Antibody Variants Against the Bromodomain of Bromodomain-Containing Protein 9

The surface this antibody Fv covers on the bromodomain of bromodomain-containing protein 9 combines loops bearing aromatic side chains with helices that mix hydrophobic and positively charged ones. Nothing here is measured: all structures and effects on binding are a model's predictions.

Target sequence: NESTPIQQLLEHFLRQLQRKDPHGFFAFPVTDAIAPGYSMIIKHPMDFGTMKDKIVANEYKSVTEFKADFKLMCDNAMTYNRPDTVYYKLAKKILHAGFKMMSKQ

Starting design: VH: QVQLVQSGAEVKKPGASVKVSCKASGYTDTSFNLNWMRQAPGQGLEWMGWIRMNNGATTYADKFQGRVTFTLDTSISTAYMELSRLRSDDTAVYYCARLPPLKDDPEDYWGQGTLVTVSS VL: DVVMTQSPLSLPVTLGQPASISCRSSQSLVDDDDDNYLHWYLQKPGQSPQLLIYLGSNRASGVPDRFSGSGSGTDFTLKISRVEAEDVGVYYCMQIFELPFTFGQGTKLEIK

Structure prediction before any mutation:
């Protein structure tokens, strides 16, 4: 019931990152049902929901591991989606802004 | 140019359900949310939730959780809002809307509104 | 839920005069990049709302430059430098900082 200092920090980071996605584009995993061929292109999917679950399960041993998952999520979006889509544009913007925010800690 | 066209006005009895449609056209990217708002006569706007047009994922405002259902028919680019167990205070104009998805993208589109009147 | 409080609720204005509408939020709407997650809408009589200002201070496409938005954090202001007859309607602020998205009560602008 008590969270650790790293879990508290990562929950704070995740909350701040998700504020940059107010419309929830990255809130949940992408499925092949909606994104045809997704699992053929993206071998390591990631999303904010999965990152939250990993924090709760105490799976992150460092901030570096958390940052890697955030980058993975954004990179996946920029790999699968065309540059003129909301997913691509948002991923690019929050990747930069998110790393900047986390570096201020 | 995105257009959102809603179904016509409805008159319902308390306890019934209503289903409002919203057909989206003129877009090239289906990765936007279709938001549902309502506005009681002479009152302000209230956000009810959204459905993601490319995958059908839904989010509901807590106030409406359990009474509202959003669905999507991707084959005709049409979303539906169904509100059950209607009360007289559900009388409102219901809007679907695409709100600005990015901070440098001012695209904002609203349907024409659907008046739902609930009276005994 | 974030509560949005507008003032005044009724705003009679003489044509050609400035108008100012205040919006206050129950919590800060600014993020670490100084973006303010607040929009301003105008609902003209008998019409759907239309976006005027997004993210605190940015004019939407086609909106005249007599409309401006300012403020940060919890206090926001919409200004009309010279009111025209076509500006009549109800003005709403809307926060998109967290769910549920919420609106102010509205400010009805009328010509005296």
């Amino acid at each position: 019931n008590e969270s650790t200092p790293i879990q508290q920090l990562l929950e704070h980071f995740l909350r701040q990152l998700q504020r940059k996605d107010p419309h929830g584009f990255f809130a949940f995993p992408v499925t092949d049902a909606i994104a045809p061929g997704y699992s053929m292109i993206i071998k390591h999917p990631m999303d904010f929901g999965t990152m939250k679950d990993k924090i709760v399960a105490n799976e992150y041993k460092s901030v570096t591991e958390f940052k890697a998952d955030f980058k993975l999520m954004c990179d996946n979006a920029m790999t699968y989606n065309r540059p003129d889509t909301v997913y691509y544009k948002l991923a690019k913007k929050i990747l930069h802004a998110g790393f900047k925010m986390m570096s201020k800690q | 140019q995105v257009q959102l066209v809603q179904s016509g006005a409805e008159v319902k009895k308390p306890g019934a359900s209503v289903k409002v449609s919203c057909k989206a056209s003129g877009y090239t990217d289906t990765s936007f949310n279709l938001n549902w708002m309502r506005q009681a006569p002479g009152q302000g706007l209230e956000w009810m939730g959204w459905i993601r047009m490319n995958n059908g994922a839904t989010t509901y405002a807590d106030k409406f959780q359990g009474r509202v259902t959003f669905t999507l028919d991707t084959s005709i680019s049409t979303a539906y809002m169904e509100l059950s167990r209607l009360r007289s205070d559900d009388t409102a104009v219901y809007y679907c809307a695409r709100l600005p998805p990015l901070k440098d993208d001012p695209e904002d589109y609203w349907g024409q509104g659907t008046l739902v009147t609930v009276s005994s | 839920d974030v509560v949005m409080t507008q003032s005044p609720l009724s705003l009679p204005v003489t044509l050609g005069q400035p108008a100012s509408i205040s919006c206050r939020s129950s919590q800060s709407l600014v993020d670490d990049d100084d973006d303010n997650y607040l929009h301003w809408y105008l609902q003209k009589p008998g019409q759907s709302p239309q976006l005027l200002i997004y993210l605190g201070s940015n004019r939407a496409s086609g909106v005249p430059d007599r409309f401006s938005g300012s403020g940060s954090g919890t206090d926001f202001t919409l200004k009309i430098s010279r009111v025209e007859a076509e500006d009549v309607g109800v003005y709403y602020c809307m926060q998109i900082f967290e769910l549920p998205f919420t609106f102010g009560q509205g400010t009805k602008l009328e010509i005296k």

Antibody residues are marked VH or VL, and all others belong to the target. Numbering is sequential along each chain. Each trial modifies the current lead, initially the starting design, and is compared with it.

Trial 1. What follows from VH S to N at position 31, VH P to I at 101 and VL E to Q at 98? Result: Predicted affinity falls sharply. Beforehand, VH S31 rests against Y87, VH P101 meets F25 and V86, and VL E98 grazes R19. The variant cannot be placed reliably, so contacts cannot explain the loss.

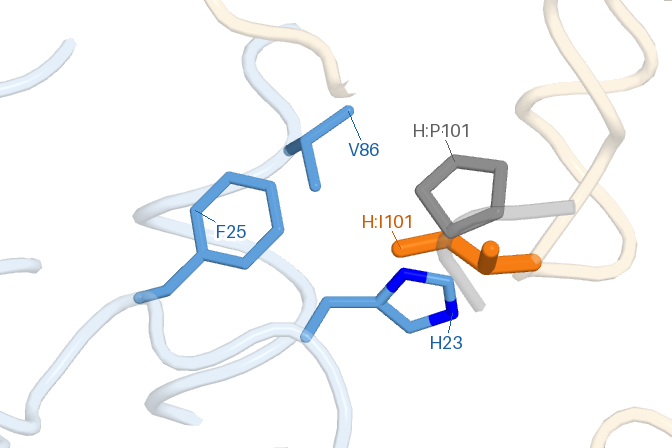
VH P to I at position 101 near H23, F25 and V86, with the old side chain gray, the new one orange and target residues blue. The close-ups each come from a single predicted structure, whose polar contacts are dashed; the text follows the consensus of the predictions, so the two can differ.

Trial 2. What about VH S to N at position 31, VH P to V at 101 and VH D to F at 105? Result: Predicted affinity rises, and this becomes the current lead. VH N31 stays against Y87, while VH V101 keeps F25 and trades V86 for H23. Where the aspartate had no lasting contact, VH F105 lies against T85, V86 and K89. Added nonpolar packing plausibly helps, though no substitution is isolated.

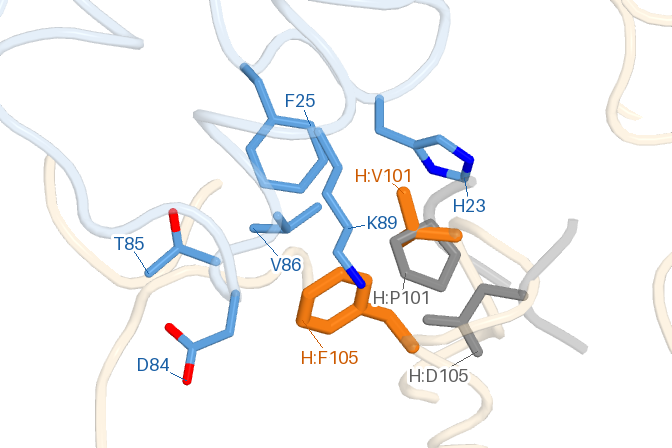
VH P to V at position 101 and D to F at 105, with target H23, F25, T85, V86 and K89.

Trial 3. How do VH W to H at position 50, VL D to Q at 33 and VL L to F at 99 fare? Result: The modelled interaction gets much weaker. In the lead, VH W50 covers H23 and G24, VL D33 forms a salt bridge with K93, and VL L99 touches P22. Without a dependable new structure, the cause remains open.

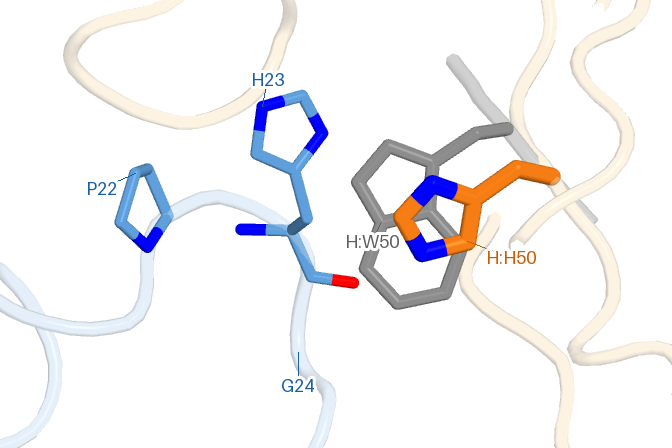
VH W to H at position 50, with target P22, H23 and G24.

Trial 4. What happens with VH L to F at position 102, VH F to D at 105 and VL D to G at 32? Result: Predicted affinity decreases greatly. The substitutions replace VH L102 against K89, L90 and K93, the VH F105 ring, and the VL D32 charge paired with K20. Packing and charge pairing may both suffer, but the new arrangement is uncertain.

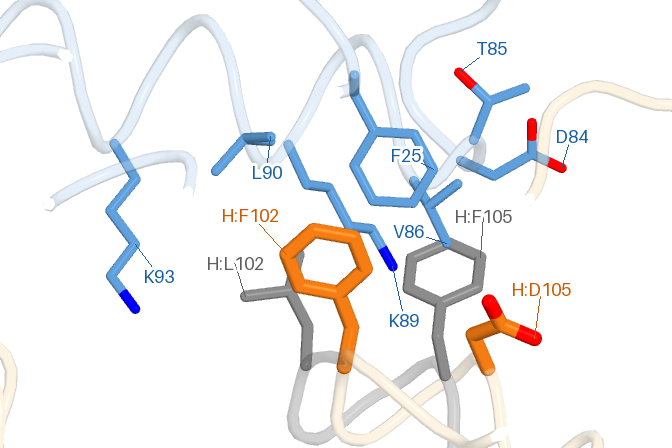
VH L to F at position 102 and F to D at 105, with target T85, V86, K89, L90 and K93.

Trial 5. What comes of VH N to F at position 31, VH L to I at 102 and VL Y to D at 37? Result: There is a large fall in predicted affinity. The original residues contact Y87, the helix around L90 and, marginally, K93, respectively. No trustworthy structure shows what their replacements do.

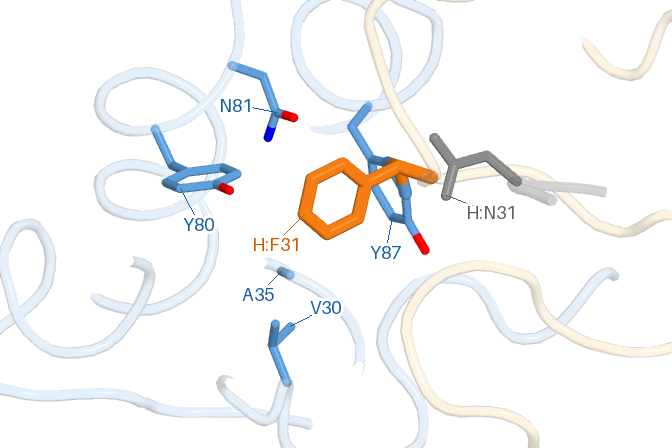
VH N to F at position 31, with target Y80, N81 and Y87.

Trial 6. What is the effect of VH L to I at position 34, VH A to Q at 57 and VL E to Q at 98? Result: The modelled interaction gets stronger, and all three carry forward. VH 34 still lacks a stable contact, and VH 57 still meets F28. VL 98 gives up its salt bridge to R19, only brushing R19 and P22. These contacts do not explain the gain.

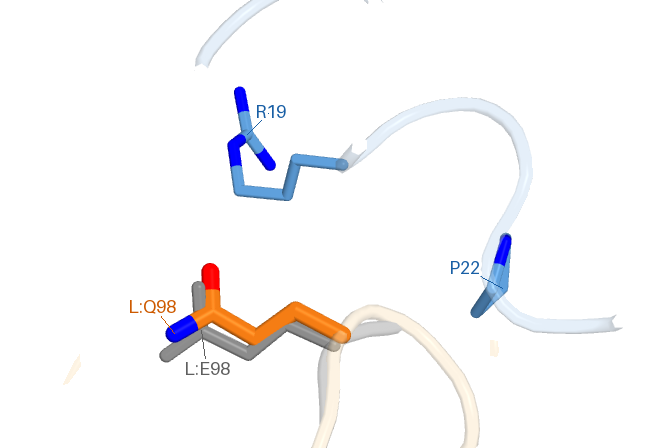
VL E to Q at position 98, with target R19 and P22.

Trial 7. How do VH V to P at position 101, VH L to I at 102 and VH D to E at 104 fare? Result: Predicted affinity decreases. VH P101 trades H23 for V86, and VH I102 adds V86 and K89 to its L90 contact. VH E104 touches K89 without the aspartate's salt bridge, suggesting that keeping a charge need not preserve its pairing.

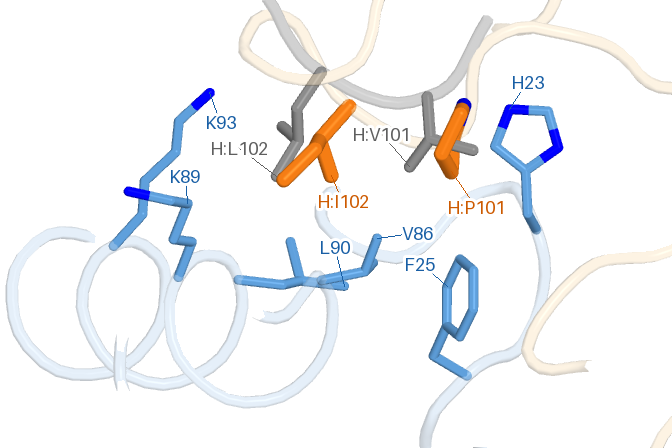
VH V to P at position 101 and L to I at 102, with target H23, F25, V86, K89 and L90.

Trial 8. What about VH Q to A at position 57, VH F to N at 105 and VL Y to L at 37? Result: Predicted affinity falls steeply. VH A57 retains F28, VL L37 loses a glancing contact with K93, and VH N105 abandons T85 and V86. Losing the ring's packing is a plausible cause, though untested alone.

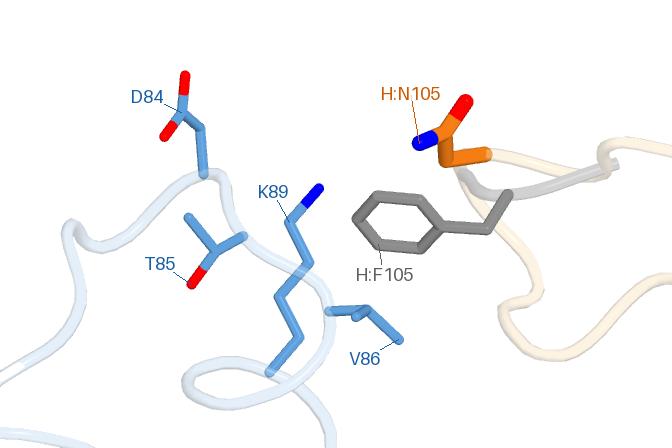
VH F to N at position 105, with target T85, V86 and K89.

Trial 9. What follows from VH N to W at position 54, VH L to Q at 102 and VL D to A at 31? Result: The modelled interaction becomes far weaker. In the lead, VH N54 touches I34 and hydrogen-bonds to Y87, VH L102 meets L90, and VL D31 pairs with K93. Added bulk, added polarity or lost charge could each matter, but the variant has no reliable placement.

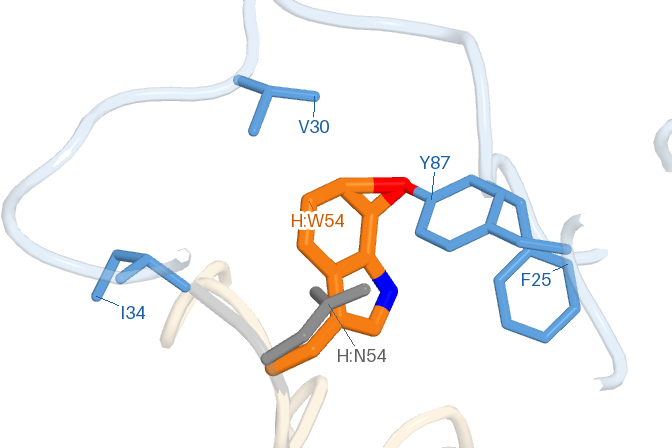
VH N to W at position 54 near target I34 and Y87, with the old binder overlaid on the new pose.

Trial 10. What happens with VH R to I at position 52, VH N to M at 54 and VL D to Y at 31? Result: Predicted affinity decreases sharply. Both VH replacements touch Y87, but their nonpolar side chains cannot replace the old hydrogen bonds, although the VH M54 backbone makes one. VL 31 leaves K93 for P22 and H23. The whole antibody shifts, obscuring individual effects.

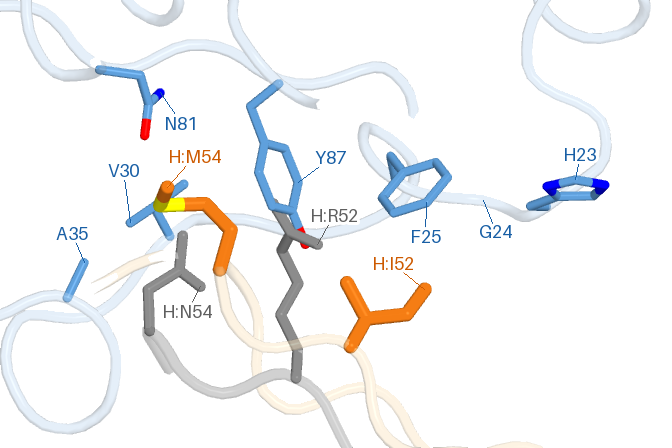
VH R to I at position 52 and N to M at 54 near target F25, V30 and Y87, with the old binder overlaid on the new pose.

Trial 11. What does VH N to D at position 54 do alone? Result: The modelled interaction gets much weaker. Aspartate keeps the hydrogen bond to Y87 but loses contact with I34. Since size hardly changes, the likely cost is a negative charge beside a hydrophobic surface.

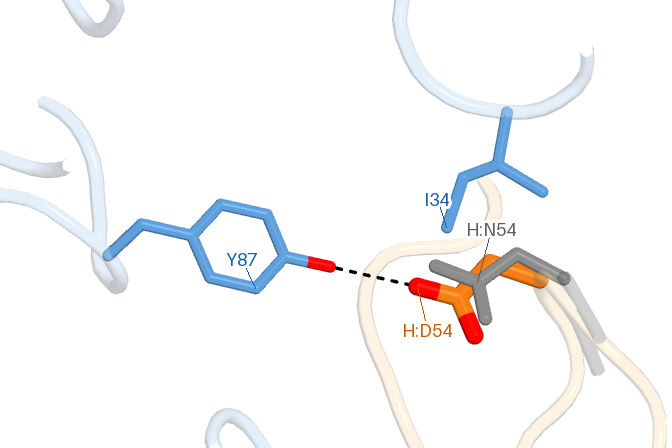
VH N to D at position 54, with target I34 and Y87.

Trial 12. What does VL I to L at position 96 do alone? Result: Predicted affinity increases, making this the current lead. Isoleucine skims P22, while leucine skims P22 and H23. Such faint contacts leave the gain unexplained.

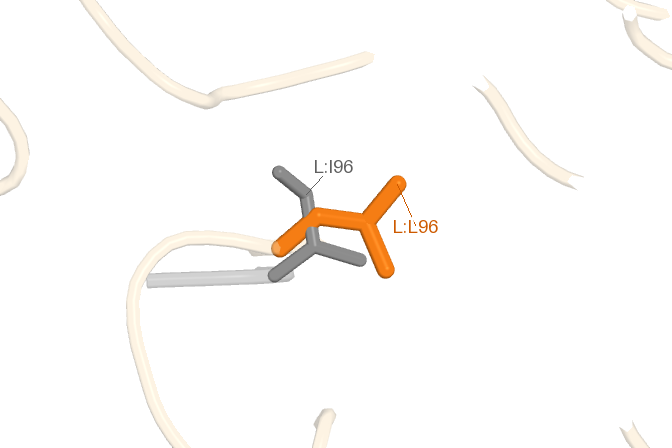
VL I to L at position 96, with no target residue near enough to draw.

Trial 13. How does VH D to Q at position 104 fare? Result: Predicted affinity is essentially unchanged, and the lead keeps aspartate. Glutamine still lies against K89 without the salt bridge, so that charge pair appears dispensable.

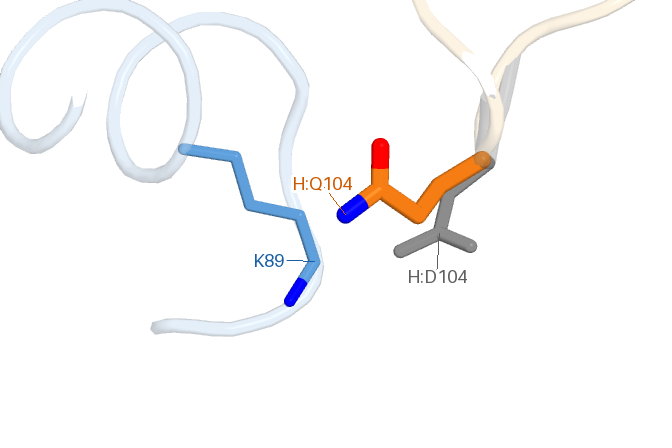
VH D to Q at position 104, with target K89.

Trial 14. What comes of VH W to I at position 50, VH V to T at 101 and VL D to Q at 33? Result: Predicted affinity falls a long way. VH I50 scarcely reaches H23, losing tryptophan's G24 contact and hydrogen bond to the P22 backbone. VH T101 keeps H23 and F25 but brings a polar hydroxyl, and VL Q33 touches K93 and A97 without a salt bridge. Any of these may contribute.

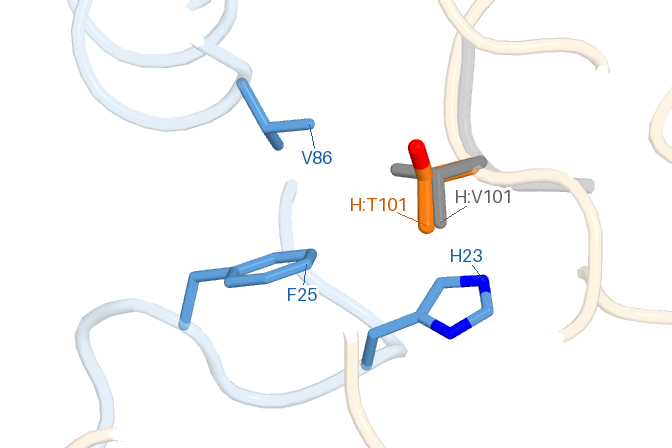
VH V to T at position 101, with target H23, F25 and V86.

Trial 15. What about VH W to N at position 50? Result: The modelled interaction gets slightly weaker. Asparagine loses the contacts with P22, H23 and G24, but VH R52 and VH Q57 gain hydrogen bonds to that loop's backbone, perhaps compensating. Losing tryptophan may therefore not explain trials 3 and 14, which both also remove the VL D33 charge.

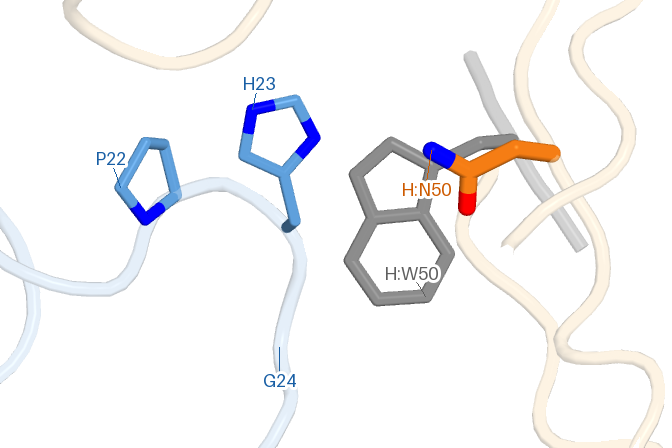
VH W to N at position 50, with target P22, H23 and G24.

The best design comes from trial 12, with predicted affinity far above the start. It carries VH N31, I34, Q57, V101 and F105, plus VL L96 and Q98.

Final design: VH: QVQLVQSGAEVKKPGASVKVSCKASGYTDTNFNINWMRQAPGQGLEWMGWIRMNNGQTTYADKFQGRVTFTLDTSISTAYMELSRLRSDDTAVYYCARLPVLKDFPEDYWGQGTLVTVSS VL: DVVMTQSPLSLPVTLGQPASISCRSSQSLVDDDDDNYLHWYLQKPGQSPQLLIYLGSNRASGVPDRFSGSGSGTDFTLKISRVEAEDVGVYYCMQLFQLPFTFGQGTKLEIK

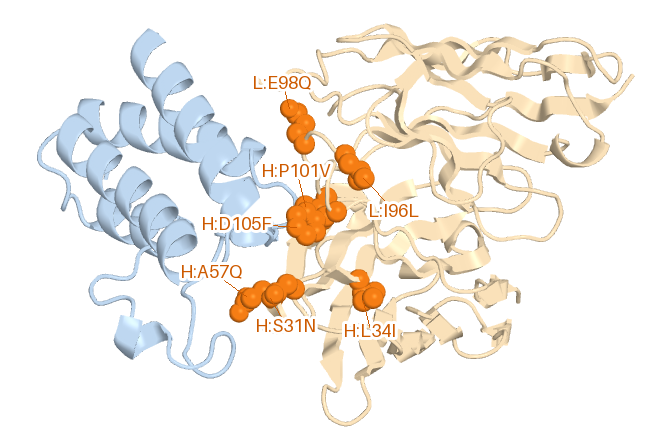
The final complex, with the target pale blue, the binder pale orange and side chains that differ from the start as orange spheres.

The predictions favor nonpolar side chains in the third VH binding loop: valine at 101 against H23 and F25, leucine at 102 against L90, and phenylalanine at 105 over T85 and V86. They also favor hydrogen bonds to Y87 from VH R52 and N54, and acidic residues at VL 31, 33 and 35 around K93. These preferences rest on modelled contacts and grouped substitutions.

Single substitutions give firmer support to neutral asparagine at VH 54, leucine at VL 96 and, mildly, tryptophan at VH 50, while VH 104 tolerates losing its charge. The predictions argue most clearly against aspartate at VH 54, and more tentatively against polar replacements at the nonpolar positions or removing the acids facing K93.